The starting design is a helical minibinder of 91 residues that sits with its first and third helices against the target, the UPF0250 protein CUN60_10795 from Pseudomonadota. All structures and binding outcomes here come from computation, and none has been measured.

Target sequence: MSENSKMEELLQFPCSFAIKIMGFNHPELIAEVSAIIIKHTEGFNHEKDLQYKLSRAGNYLSITANINATSKAQLDSIYLALNSHPLVKITL

Starting design: GDEEDKEELIELLEEEIEELEKKIKPLEPKILQLKKDGLSEKFRILLAIIERLRAVIQVGDPDTPEAIEAIQAEFKLFKMLFNELVKALEQ

Computed backbone of the complex, before any changes:
Amino acid sequence: MSENSKMEELLQFPCSFAIKIMGFNHPELIAEVSAIIIKHTEGFNHEKDLQYKLSRAGNYLSITANINATSKAQLDSIYLALNSHPLVKITL
Amino acid sequence: GDEEDKEELIELLEEEIEELEKKIKPLEPKILQLKKDGLSEKFRILLAIIERLRAVIQVGDPDTPEAIEAIQAEFKLFKMLFNELVKALEQ
């Protein structure tokens, strides 16, 4: 088995995966991020699976969403949807 | 204004990079002790990712689409390689 094949199998699904979202501090940001994640996952509960903090000056929210990732395609769809939202600045 | 927004985004990104360092630093003694082929290489790649992330934030404008895309790709790569390194250490 080549080393390239081993590196292409880095994530074994299903697995716990933390997505970091930095967006503008807006009253709807958390609800809209949660709605995106719920659309692509099963069992996501923003009260237990989402944490956030304000940036130092309060202009951004830094959100951590813990999901049950079931495939690379699912993860890619979540990142694409989050990156397309006008309130989301960067996803990690 | 715009400069204040960039500075605040940079601070958030720097905090995330520091978290990556905190995840990888405790692993170095185990990697050195085990002396398994490939572990040191994975560790060096992870350190290189951290240094590339710092360079993009310090030299570039992290608010450009190109910089954002690069930052996201490097974090994704770090997460994938870090998981592989942890699995290899548990064997």

Helix 1 lies across the target's strands, near K20, M22 and Y60, and reaches its S55–N59 loop. Helix 3 follows the target's last strand, I90 to L92, toward target F17, L10 and L11. Each mutant is made from the best design so far and compared with it. Changes carry forward only where stated.

## Mutant 1

Is binding lost with L12->V + L13->I + I68->V + K79->L?

Prediction: Yes, binding declines sharply. In helix 1, the shorter V12 no longer reaches target Y60, although I13 adds target I90. In helix 3, V68 only grazes I90, and L79 gives up lysine's packing on target F17 and its hydrogen bonds to the backbone of target A18 and L92. Leucine's side chain cannot make those bonds, a plausible cost, though any of the four changes may contribute.

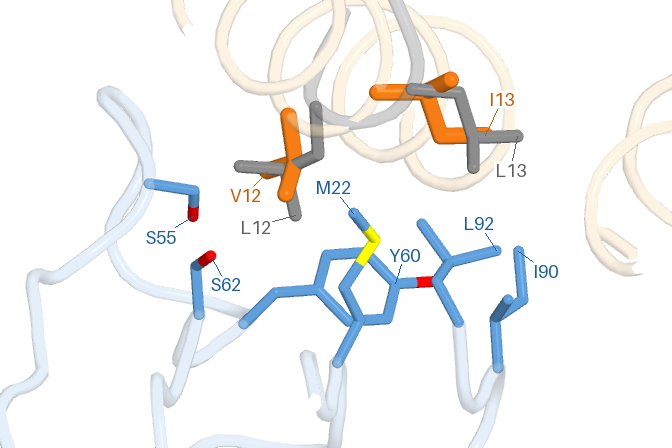
L12->V + L13->I near target M22, Y60 and I90, with old side chains gray, new ones orange and target residues blue. Each close-up shows one of several predicted models, with close polar atoms joined by dashes; a bond that most other predictions lack is treated as absent in the text.

## Mutant 2

Does E16->R + N83->S strengthen binding to the target?

Prediction: No, binding gets much weaker. E16 in helix 1 forms a salt bridge with target K20, whereas arginine puts a positive charge beside that lysine. The repulsion probably outweighs the new hydrogen bond from S83, in helix 3, to the backbone of target L10.

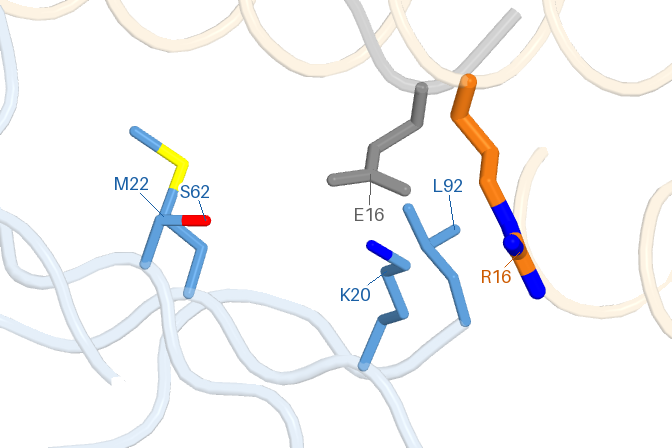
E16->R near target K20, M22 and L92.

## Mutant 3

Would F75->Q tighten or loosen the grip on the target?

Prediction: Loosen it. Both side chains rest against target L92 from helix 3, but polar glutamine is presumably a poorer cover for leucine than an aromatic ring. The binder's E8 also loses part of its hold on the target loop.

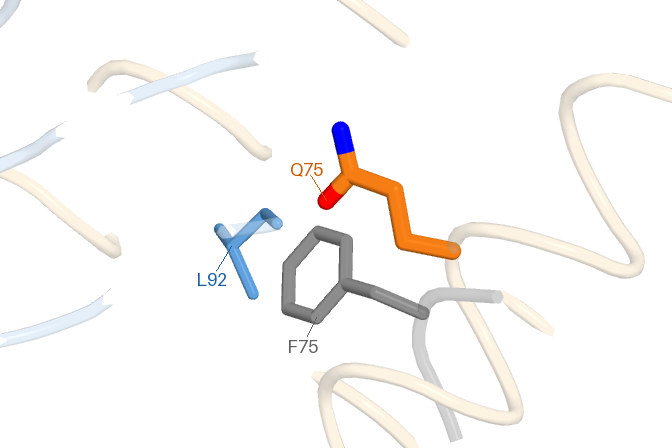
F75->Q beside target L92.

## Mutant 4

Is the E15->A + K87->I mutant a weaker or stronger partner for the target?

Prediction: Apparently neither. Alanine removes helix 1's salt bridge to target K53, and I87 loses the faint contact lysine has with target L10 and Q12. The bridge seems dispensable, as charge pairs competing with water often are.

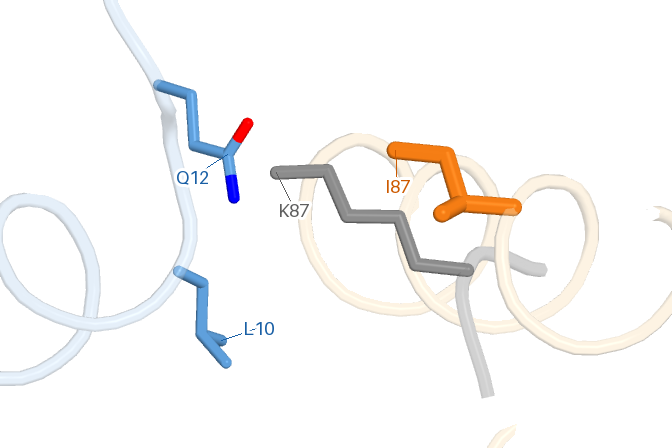
K87->I with target L10 and Q12.

## Mutant 5

Is binding lost with E8->Y + Q72->E?

Prediction: Yes, binding declines. The binder's E8 hydrogen-bonds to target S55 and N59 and to the loop backbone from A57 to N59. Tyrosine keeps only the packing against target Y60. Since E72 retains glutamine's contacts with target I90 and T91, the lost loop network is the likelier cause.

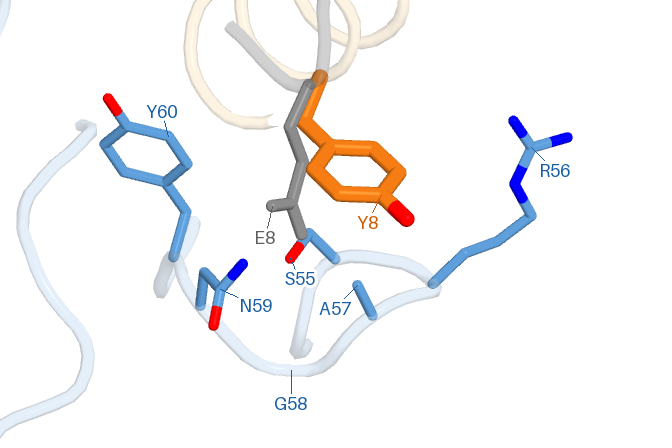
E8->Y at target residues S55 to Y60.

## Mutant 6

Does L12->K + E16->I strengthen binding?

Prediction: No, it weakens greatly. K12 gains a hydrogen bond to target S62 but leaves target S55 and Y60, and it brings a charge next to the target's nonpolar M22. I16 still touches target K20 but cannot form the salt bridge. Either mismatch could account for the decline.

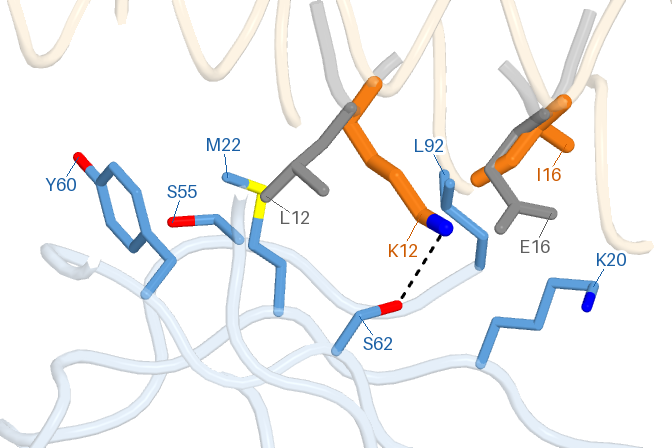
L12->K + E16->I near target K20, M22 and S62.

## Mutant 7

Would E8->Y + E16->F + E84->Y + K87->Q tighten or loosen the grip?

Prediction: Loosen it. The binder shifts on the target, and Y8 settles against target M22, S55, Y60 and S62. Y84 keeps the contact with target L10, and Q87 meets target Q12. These contacts apparently fail to repay the loss of the loop hydrogen bonds at position 8 and the bridge from position 16 to target K20.

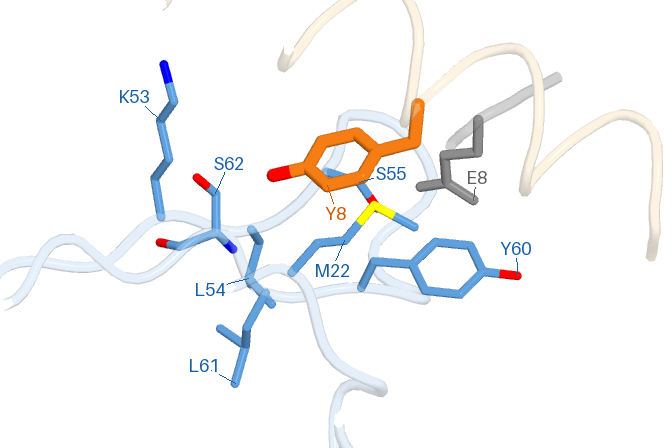
E8->Y among target M22, S55, Y60 and S62.

## Mutant 8

Does L9->I + E11->M make a weaker or stronger partner?

Prediction: Neither, it appears. In helix 1, isoleucine lies against target Y60 and K89 as leucine does. Methionine stays against target R56 without glutamate's salt bridge, suggesting that this charge pair is also optional.

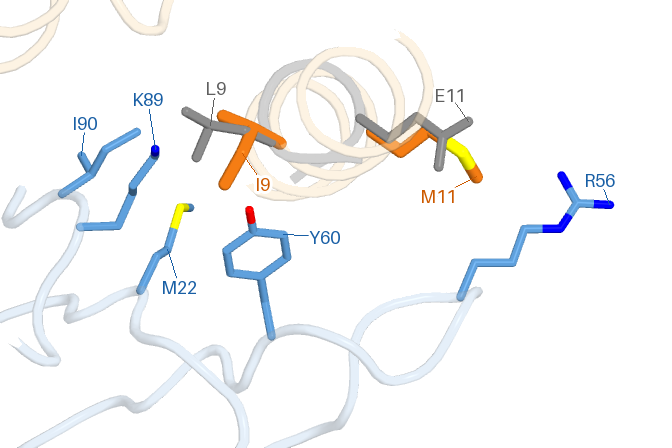
L9->I + E11->M near target R56, Y60 and K89.

## Mutant 9

Is binding lost with E8->H + I71->M?

Prediction: Yes, it declines. Histidine keeps a hydrogen bond to target N59 but none to the loop backbone, whose amide groups likely prefer a carboxylate. In helix 3, M71 leaves target I90 and only brushes target L92, which may add to the cost.

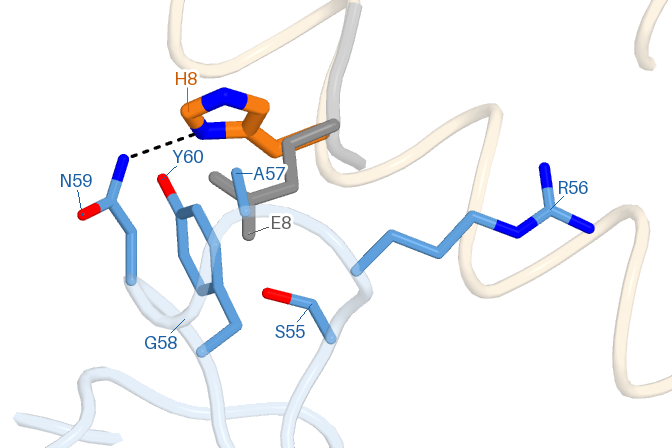
E8->H at target residues S55 to Y60.

## Mutant 10

Does E8->R + L9->Y strengthen binding?

Prediction: No, binding gets weaker. Y9 preserves the contacts with target Y60 and K89, but R8 merely rests on target A57, with no hydrogen bonds to the loop. Tyrosine, histidine and arginine now all point to a preference for glutamate here, though none is tested alone.

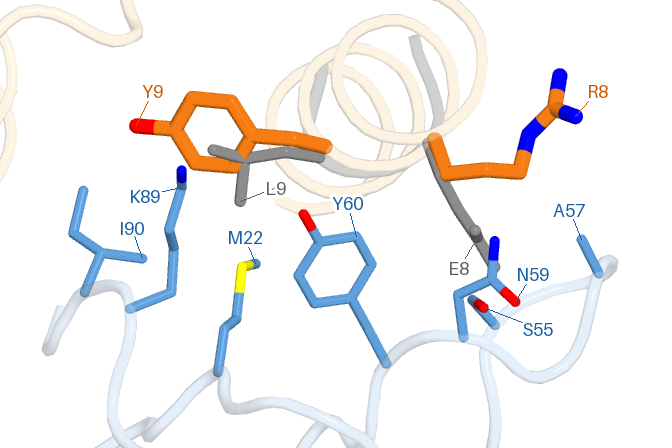
E8->R + L9->Y near target A57, N59, Y60 and K89.

## Mutant 11

Would E16->K + K79->E tighten or loosen the grip?

Prediction: Loosen it, by a lot. K16 cannot pair with target K20, and E79 has no lasting contact with the target. Backbone carbonyls accept hydrogen bonds from lysine, while a carboxylate has none to donate, so both charge reversals probably hurt.

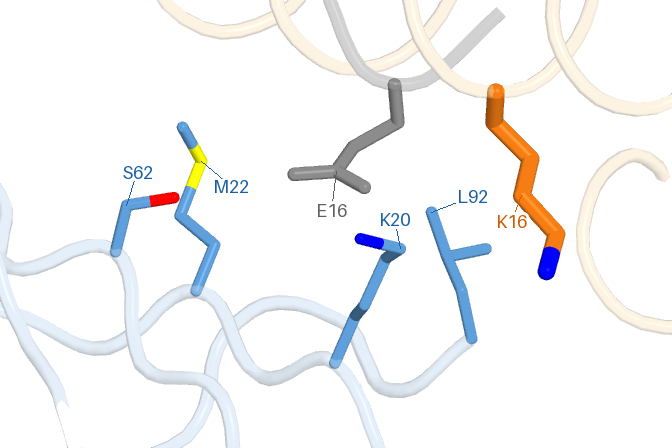
E16->K near target K20, M22 and L92.

## Mutant 12

Is the K79->R + M80->I mutant a weaker or stronger partner?

Prediction: Apparently neither. Arginine, another long, positive donor, reproduces lysine's packing on target F17 and its bonds to the backbone of target A18 and L92. I80 keeps target L11 and adds L10, with no evident net benefit.

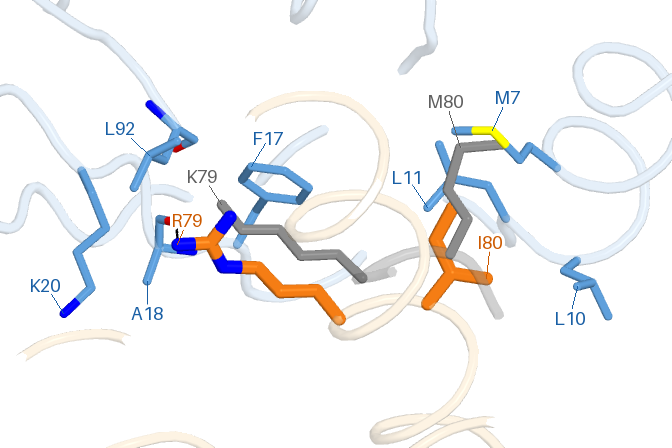
K79->R + M80->I near target L10, L11, F17, A18 and L92.

## Mutant 13

Is binding lost with D63->L?

Prediction: No, it is gained, and this becomes the best design so far. D63, in a binder loop, forms a salt bridge with target K89, while leucine only skims target I90. Elsewhere, the binder's K79 gains a hydrogen bond to target Y79, but other contacts lapse. The gain belongs to this single change, yet the contacts do not readily explain it.

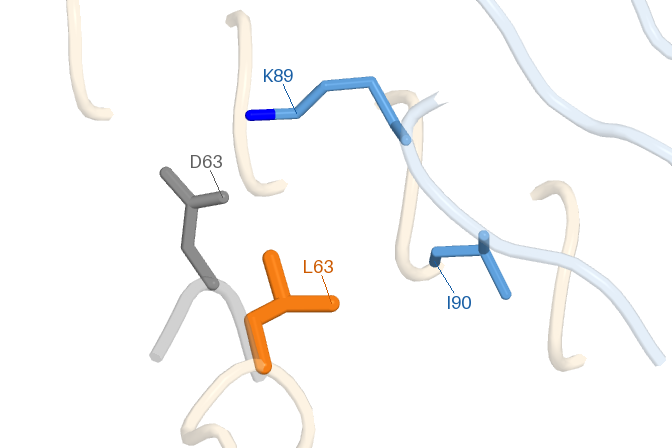
D63->L near target K89 and I90.

## Mutant 14

Does D5->Q + I49->S + L77->S + E84->A strengthen binding?

Prediction: Yes, it does, and all four changes carry forward with L63. In helix 1, the longer Q5 reaches target N59 as well as Y60. In helix 3, nonpolar A84 sits against target L10, which E84 hardly touches in the L63 design. Positions 49, in helix 2, and 77, in helix 3, make no stable target contact before or after. Closer packing may explain the gain, but no change is isolated.

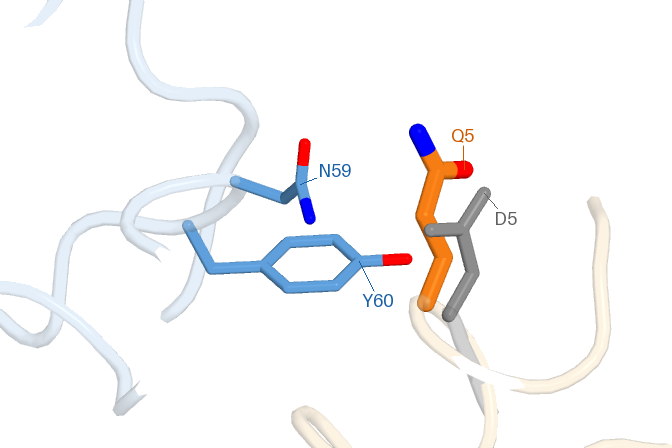
D5->Q beside target N59 and Y60.

## Mutant 15

Would I71->V + K79->L tighten or loosen the grip?

Prediction: Loosen it. Position 71 only grazes target L92 with either side chain. L79 loses the packing on target F17 and the hydrogen bonds to target A18, L92 and Y79. As in mutants 1 and 11, removing the positive donor looks costly.

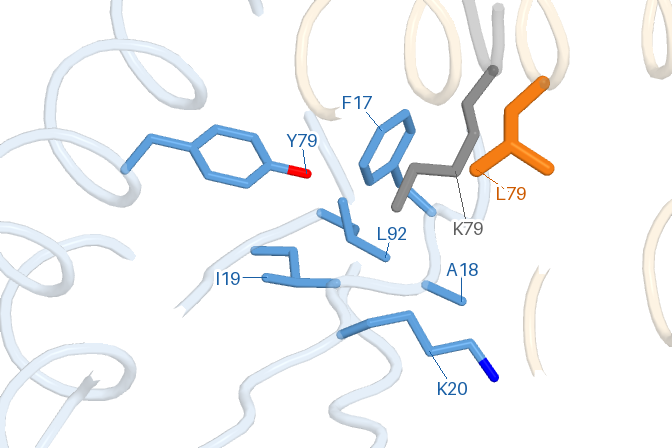
K79->L among target F17, A18, Y79 and L92.

## Mutant 16

Does L81->I + N83->L make a weaker or stronger partner?

Prediction: Likely neither. Late in helix 3, I81 drops a marginal contact with target L10. L83 rests on target L11 and F17, where asparagine only brushes target S16 and F17. The added nonpolar contact brings no clear net advantage.

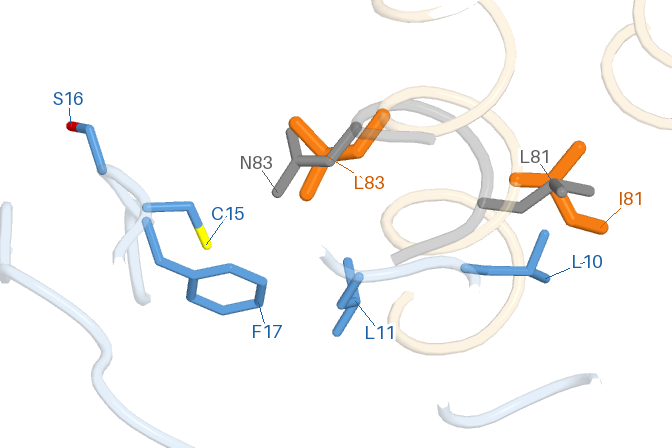
L81->I + N83->L near target L10, L11 and F17.

## Mutant 17

Is binding lost with K42->M + K87->Q?

Prediction: No, it is gained, and both changes are kept. K42 in helix 2 has no steady partner, whereas methionine lies against the target's nonpolar M7 and L10. Q87 turns a glancing contact with target Q12 into packing and a backbone hydrogen bond. Both may help. Q87 also appears in mutant 7, but without that bond and among other changes, so its share is unknown.

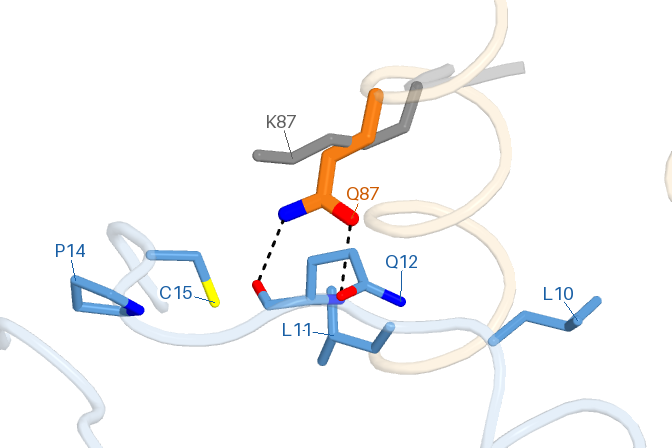
K87->Q near target L11, Q12 and P14.

## What this target wants

The best design overall is mutant 17, which carries D5->Q + K42->M + I49->S + D63->L + L77->S + E84->A + K87->Q. It is predicted to bind far better than the start, with a confidently modelled interface.

Final design: GDEEQKEELIELLEEEIEELEKKIKPLEPKILQLKKDGLSEMFRILLASIERLRAVIQVGDPLTPEAIEAIQAEFKSFKMLFNALVQALEQ

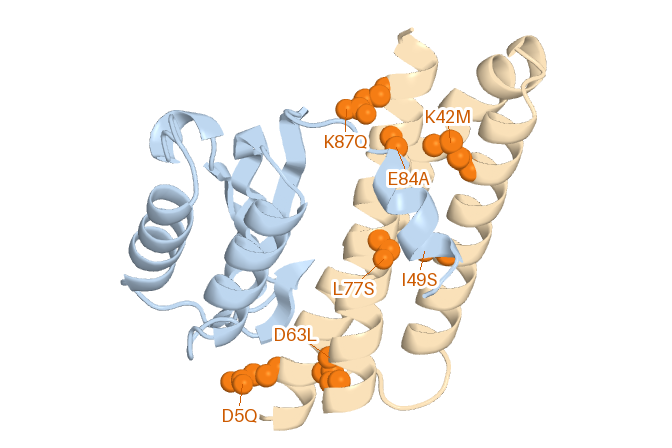
The final complex, with the target pale blue, the binder pale orange and side chains that differ from the start as orange spheres.

The predictions favor three polar anchors, each inferred from mutants with several changes: glutamate at binder position 8 for the target's S55–N59 loop, glutamate at 16 for target K20, and lysine or arginine at 79 for the backbone of target A18 and L92. Between them, they favor nonpolar side chains, with L12 on target M22 and F75 on target L92.

Around this core, predicted gains come with leucine at 63 and with combinations that include M42 and A84 against the target helix bearing M7 and L10, and glutamines at 5 and 87. The salt bridges from binder positions 11, 15 and 63 appear expendable. The predictions argue against a positive charge at 16, a charge at 12, a polar replacement at 75, a ring or arginine at 8, and a side chain at 79 that cannot donate hydrogen bonds.